# Mutating a nanobody against 6-carboxy-5,6,7,8-tetrahydropterin synthase

The target was 6-carboxy-5,6,7,8-tetrahydropterin synthase.

Target sequence: MIYITRKASFNAAHKLSRPDWTEAQNTEVYGKCANPNWHGHNYQLYVTVKGEINPETGFLVDLKWLKDITNTYVVDKIDHKNLNLDVDFMKGKLASTENLAIAIWEELVNLIAESGAQLHSIKIYETENNFVEYFGQ

Starting nanobody, numbered sequentially rather than by an antibody scheme: QVQLQESGGGLVQAGGSLRLSCAASGSIFSIYNKTWYRQAPGKQREWVATMLNYGGTRYASSVEGRFTLSRDNAKNTVYLQMNSLKPEDTAVYYCNLLIDVERYWGQGTQVTVSS

Folding the sequences together gives this model.
Amino acid sequence: MIYITRKASFNAAHKLSRPDWTEAQNTEVYGKCANPNWHGHNYQLYVTVKGEINPETGFLVDLKWLKDITNTYVVDKIDHKNLNLDVDFMKGKLASTENLAIAIWEELVNLIAESGAQLHSIKIYETENNFVEYFGQ
Amino acid sequence: QVQLQESGGGLVQAGGSLRLSCAASGSIFSIYNKTWYRQAPGKQREWVATMLNYGGTRYASSVEGRFTLSRDNAKNTVYLQMNSLKPEDTAVYYCNLLIDVERYWGQGTQVTVSS
């Protein structure tokens, strides 16, 4: 079993807000993250895949392919954009880092399966000190 | 142009079997992984199974043990043998290639499993 991780970075704005709550209710629950003017983070994304070495190629996955898939289906759709307004795969979801990790998993899991590998985890740092890691459970 | 054509769909009783075919352009058949997806009404397309370019196979957990991939390289065709069919297998089945980052889809074939 081999594990490979692709690291990517993107910048995005977001806020934590339920549209069925008042501003006061959102502020009580989410605090500063509910600021109506949004705020930005420099996210670090780690996509980890696992599997066996392909006997024809000698590697688990083509790293350029993994980069290109991650950029096309995830990074290029988020980078310099608003998670609440501009990212289709986040539509209707609270723009938390947890939901972002789950949504990115859903965008990639089938593409990775088609390669013969398995998606192992999505890890996202919202800041240097805090990360979410999702294993598809 | 990439060309994919599915066939073999139809109406079948629960517990029955069908074999789907996906014929592809010759040179792309041996180079790229061939994937089956399915889409039930009102649902998202769901990955079903992939034939890897070297002949290995992968299956979604919902179909593993019931569906089997095979291929005929001389005919540039991949087959999906579907056994022990259930009403929840009812869907349009699509053959798909992923070339680099671009997806290429066939037109689809309807599979209907009655109770």

All structures and effects on binding were computed predictions, not measurements.

## Round 1: Gly56Ser and Arg103Lys

In the starting binder, the first template, Gly56 in CDR2 had no stable target contact, while Arg103 in CDR3 formed a salt bridge with target Glu114. Gly56Ser with Arg103Lys was predicted to weaken binding greatly. The variant could not be placed reliably on the target, and neither mutation could be blamed alone.

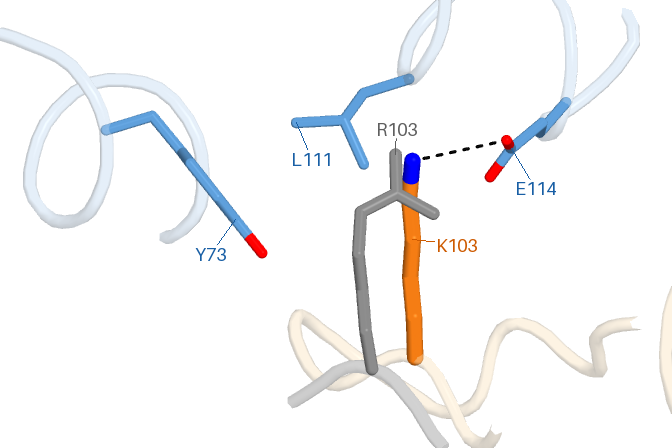
Arg103Lys beside target Tyr73, Leu111 and Glu114, with the old side chain gray, the new one orange and target residues blue. In every panel, a dashed line is a polar contact in that particular model; only those that persist from model to model count as bonds in the text.

## Round 2: Asn33Asp, Tyr54His and Arg103Phe

Binder Asn33 in CDR1 hydrogen-bonded to the backbone of target Glu114, the salt-bridge partner of Arg103. Binder Tyr54 in CDR2 lay against target loop residues Asn54, Pro55 and Glu56. On this prediction, the three mutations would make binding much weaker. No dependable complex emerged. An aspartate near Glu114 may have introduced charge repulsion.

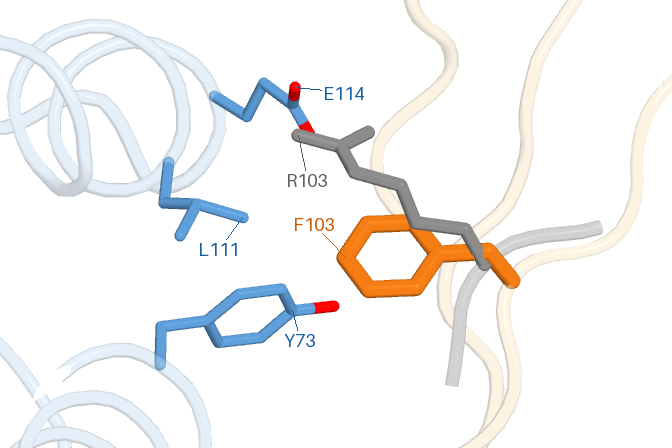
Arg103Phe overlaid on the template's pose, near target Tyr73, Leu111 and Glu114.

## Round 3: Tyr54Ile, Asn96Phe and Asp100Asn

Binder Tyr54 covered the target's Pro55 loop. In CDR3, Asn96 grazed target Glu114, and Asp100 made a backbone hydrogen bond to target Trp65 while lying near the like-charged target Asp68. When these mutations entered the template, predicted binding was sharply weakened. The binder's position became uncertain, so any benefit from removing the charge was hidden.

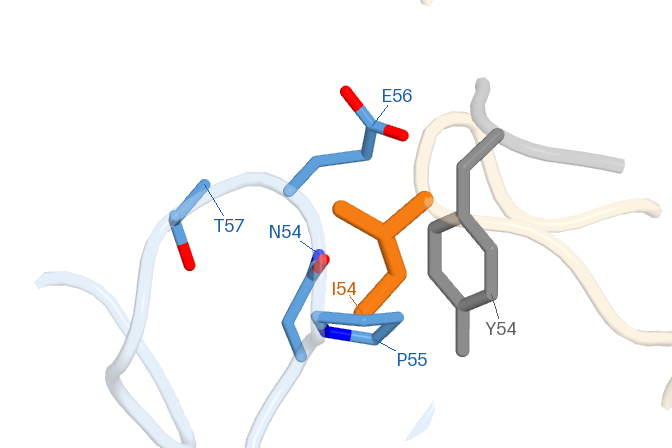
Tyr54Ile overlaid on the template's pose, near target Asn54, Pro55 and Glu56.

## Round 4: Thr35Ile, Leu52Phe and Asp100Glu

Thr35 in CDR1 touched target Glu114, Leu52 in CDR2 rested on target Gly116, and the binder's Asp100 backbone bonded to target Trp65. In this model, the mutations appeared to leave the binder far worse at binding. No new contacts could be trusted. All three side chains grew, so crowding was one possible cause.

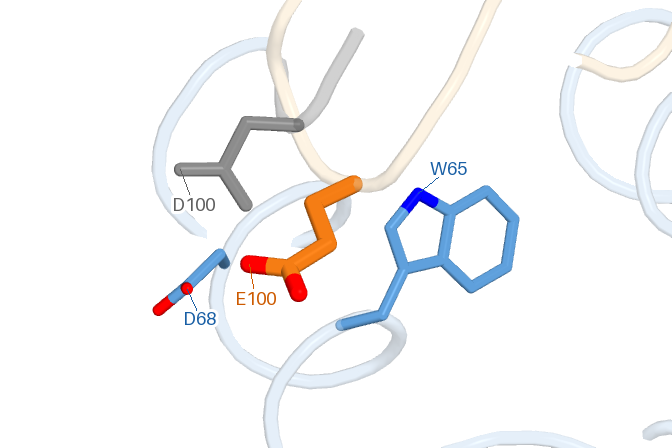
Asp100Glu overlaid on the template's pose, near target Trp65 and Asp68.

## Round 5: Tyr54Trp and Val101Ser

Binder Tyr54 met the target's Pro55 loop. Val101 in CDR3 sat against target helix residues Asp68, Ile69 and Thr72, its backbone hydrogen-bonded to target Tyr73. What the pair produced was much weaker predicted binding. The complex was poorly defined. Serine may have given up useful nonpolar packing, or tryptophan may have fitted the loop badly.

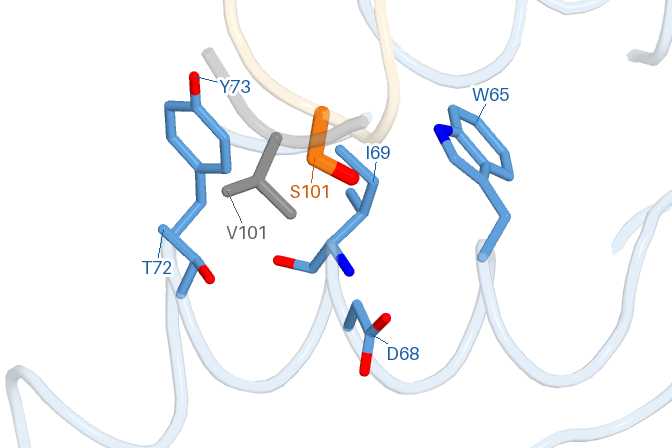
Val101Ser overlaid on the template's pose, near target Asp68, Ile69, Thr72 and Tyr73.

## Round 6: Thr50Gly, Tyr54His and Arg103Tyr

Binder Thr50 in CDR2 and Arg103 both contacted target Glu114, while Tyr54 lay on the target's Pro55 loop. Probably, by the prediction, these mutations left the binder binding far less tightly. It found no convincing placement. Three contacting side chains had changed together, and their effects could not be separated.

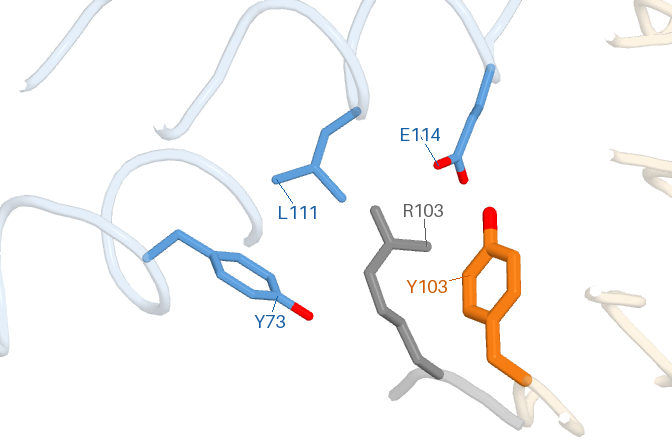
Arg103Tyr overlaid on the template's pose, near target Tyr73, Leu111 and Glu114.

## Round 7: Leu52Phe, Asn96Lys and Arg103Lys

Binder Leu52 touched target Gly116, while Asn96 brushed target Glu114 and Arg103 paired with its charge. The combination was expected to weaken binding severely. No reliable arrangement was found, despite an added positive charge where Glu114 might have used it. Leu52Phe had now appeared in two large losses, though never alone.

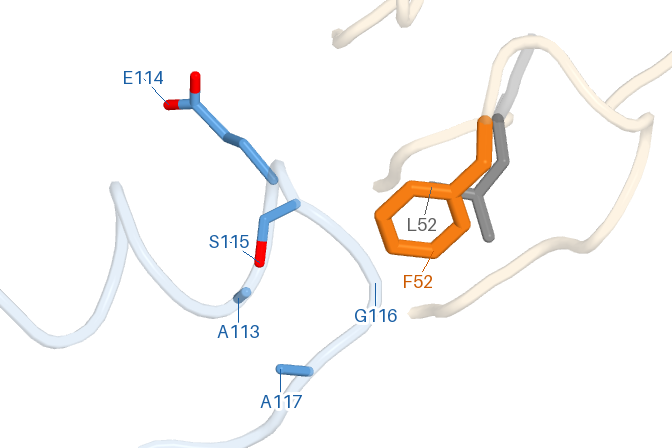
Leu52Phe overlaid on the template's pose, near target Glu114, Ser115 and Gly116.

## Round 8: Leu52Pro

Binder Leu52, which rested on target Gly116, was mutated by itself. On this prediction, Leu52Pro would make binding much weaker. The variant had no well-defined position on the target. Proline restricts the backbone and lacks an amide hydrogen, so it may have distorted CDR2 as well as removing leucine's packing.

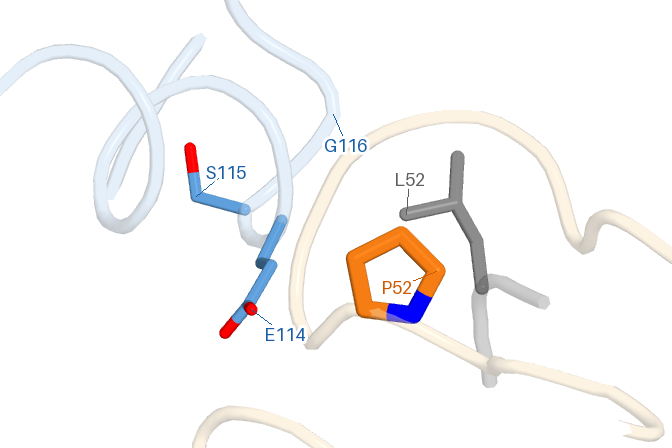
Leu52Pro beside target Glu114, Ser115 and Gly116.

## Round 9: Asn96His

Binder Asn96 made only marginal contact with target Glu114. When Asn96His was introduced into the template, modelled binding was improved, and the variant became the new template.

His96 hydrogen-bonded to Glu114, and binder Thr35 gained a hydrogen bond to the same residue. Histidine reaches slightly farther than asparagine and can donate a hydrogen bond to a carboxylate. It probably extended the polar network around Glu114, which already included binder Asn33 and Tyr37.

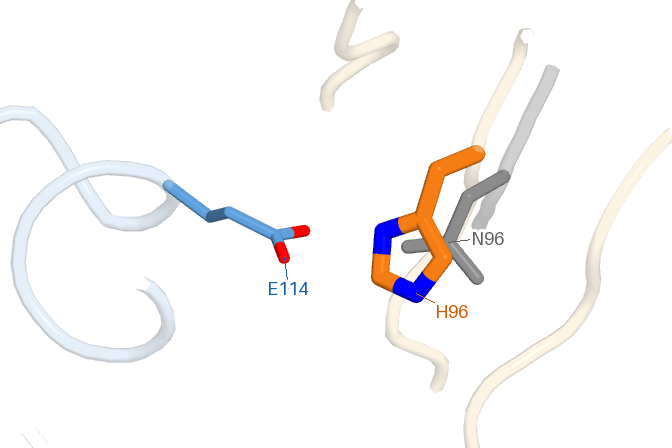
Asn96His beside target Glu114.

## Round 10: Arg103Asn

In the new template, binder Arg103 lay against target Tyr73 and Leu111 and retained its salt bridge to Glu114. In this model, Arg103Asn appeared to leave the binder much worse at binding. Its contacts could not be assigned with confidence. Short, neutral asparagine presumably lacked the reach or charge that suited this position.

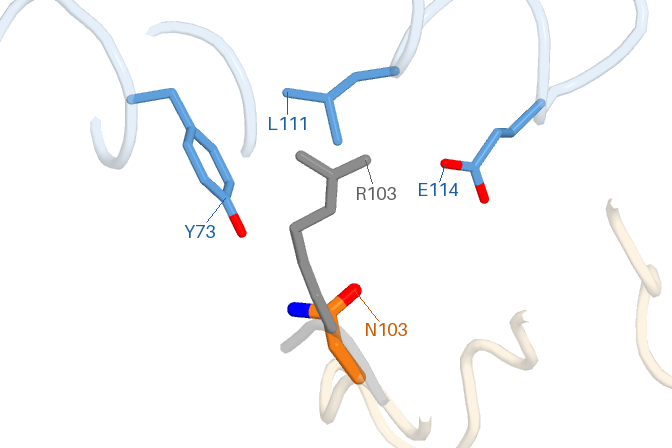
Arg103Asn overlaid on the template's pose, near target Tyr73, Leu111 and Glu114.

## Round 11: Leu98Tyr and Val101Leu

In CDR3, Leu98 contacted target Trp65 and Leu111, and Val101 fitted against target Asp68, Ile69 and Thr72. What the two mutations produced was far weaker computed binding. No trustworthy complex resulted. Either larger side chain may have overfilled the space against the target's helices.

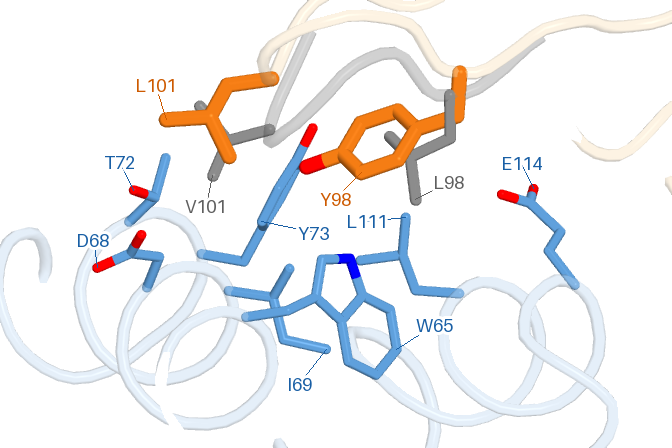
Leu98Tyr and Val101Leu beside target Trp65, Asp68, Ile69, Thr72 and Leu111.

## Round 12: Arg103Phe

Binder Arg103, touching target Tyr73, Leu111 and Glu114, was this time changed to phenylalanine with no accompanying mutation. Probably, as modelled, Arg103Phe left the binder binding much less tightly. Its placement was again unreliable. A rigid, uncharged ring seemed a poor substitute for a flexible cation, even beside aromatic and nonpolar neighbors.

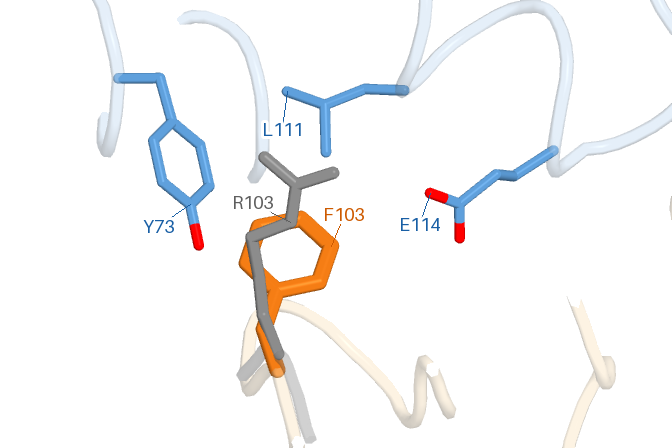
Arg103Phe beside target Tyr73, Leu111 and Glu114.

## Round 13: Ser30Arg and Arg103Lys

Ser30 in CDR1 had no persistent target contact, whereas binder Arg103 touched target Tyr73, Leu111 and Glu114. The pair was expected to improve binding, and both mutations were carried forward.

Arg30 made no stable contact either. Lys103 kept only the packing against Tyr73, so the contacts did not explain the gain, and neither mutation could be credited alone. The salt bridge was evidently dispensable here. Arg103Lys had accompanied large losses in rounds 1 and 7, but with different partner mutations and without His96.

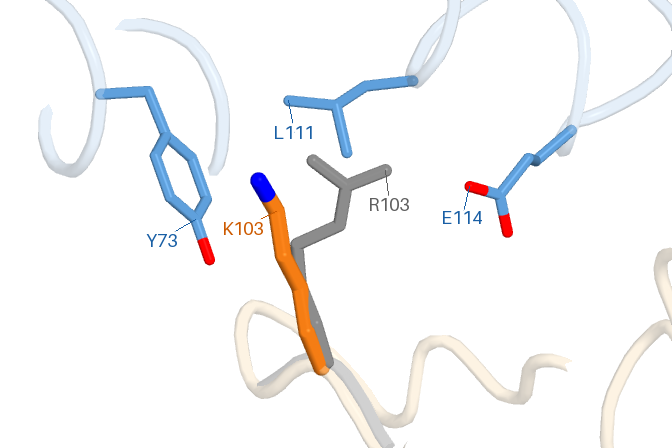
Arg103Lys beside target Tyr73, Leu111 and Glu114.

## Round 14: Ile31Lys, Thr50Val and Gly56Ala

Binder Thr50 touched target Glu114, while Ile31 in CDR1 and Gly56 in CDR2 had no lasting target contact. On this prediction, the three mutations would make binding stronger, and all joined the template.

Val50, similar in shape to threonine but lacking its hydroxyl, still lay against Glu114. Lys31 and Ala56 made no stable contacts, and binder Arg58 lost its hydrogen bond to the backbone of target Gly116. These contacts offered no clear reason for the gain.

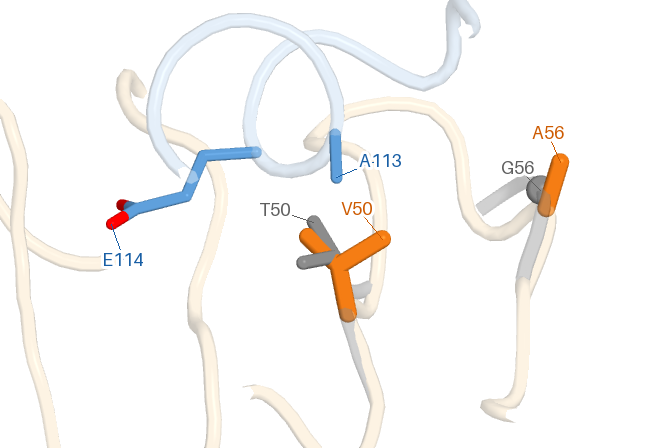
Thr50Val and Gly56Ala with target Ala113 and Glu114.

## Round 15: Lys103Ile

Binder Lys103 rested against target Tyr73. When Lys103Ile was introduced into the template, predicted binding was weakened, and lysine was retained. Ile103 still touched Tyr73, so that contact alone seemed insufficient. Together with rounds 10 and 12, this suggested a preference for a long, flexible, positive side chain.

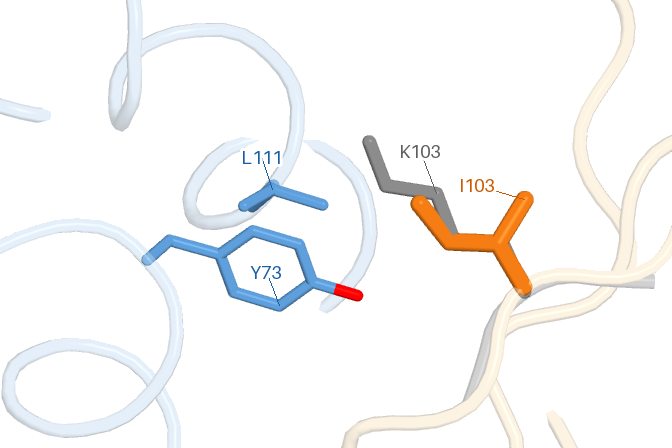
Lys103Ile beside target Tyr73 and Leu111.

## Round 16: Val50Asn and Val101His

Binder Val50 contacted target Glu114, and Val101 lay on target Asp68, Ile69 and Thr72. In this model, the pair appeared to leave the binder far worse at binding, and neither mutation was kept.

Asn50 only grazed target Ala113 and Glu114, while His101 preserved valine's contacts, including the backbone bond to target Tyr73. Binder Arg58 gained a hydrogen bond to the backbone of target Ala113 and contact with Gly116, and binder Lys103 reached target Leu111. Looser packing at position 50, or a polar ring at 101, may have outweighed these additions.

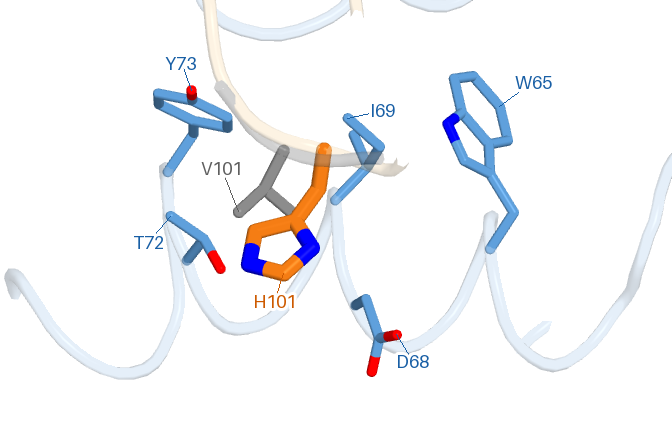
Val101His beside target Asp68, Ile69, Thr72 and Tyr73.

## Round 17: His96Asn

Binder His96 both hydrogen-bonded to and lay against target Glu114. Probably, by the prediction, restoring asparagine left the binder binding less tightly, so histidine stayed. Asn96 scarcely reached Glu114, and binder Thr35 lost its hydrogen bond there, although Lys103 gained contact with target Leu111. This mirrored round 9 and supported the inference that His96 sustained the network around Glu114.

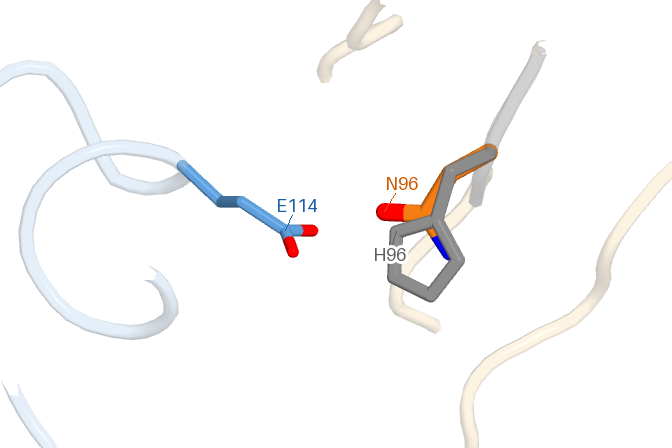
His96Asn beside target Glu114.

## The final design and what the predictions favored

The best design came from round 14 and was predicted to bind far better than the start. It carried Ser30Arg, Ile31Lys, Thr50Val, Gly56Ala, Asn96His and Arg103Lys.

Final sequence: QVQLQESGGGLVQAGGSLRLSCAASGSIFRKYNKTWYRQAPGKQREWVAVMLNYGATRYASSVEGRFTLSRDNAKNTVYLQMNSLKPEDTAVYYCHLLIDVEKYWGQGTQVTVSS

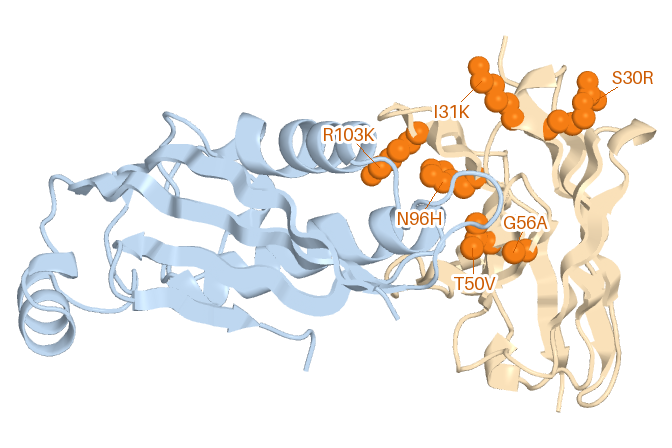
The whole final complex, with the target pale blue, the binder pale orange and side chains that differ from the start as orange spheres.

The predictions favored surrounding target Glu114 with hydrogen-bond donors: binder Thr35, Tyr37 and His96, with Asn33 bonding to its backbone and Val50 packed alongside. Histidine at 96 was the only gain isolated to one mutation.

Against the target's helices, the favored design used moderately sized aliphatic residues, with binder Leu98 on target Trp65, Ile69 and Leu111, and binder Val101 on target Asp68, Ile69 and Thr72. The backbones of binder Asp100 and Val101 bonded to target Trp65 and Tyr73, respectively. Position 103, beside Tyr73, did best with lysine or arginine. Binder Leu52 and Tyr54 covered target loops, and the framework aromatics Tyr37 and Trp47, never varied, met target Asn110.

The predictions argued against proline at 52 and against asparagine, phenylalanine or isoleucine at 103. Less firmly, because these were tested only in combination, they disfavored bulkier residues at 52, 98 and 101, polar residues at 101, glycine or asparagine at 50, and replacing Tyr54.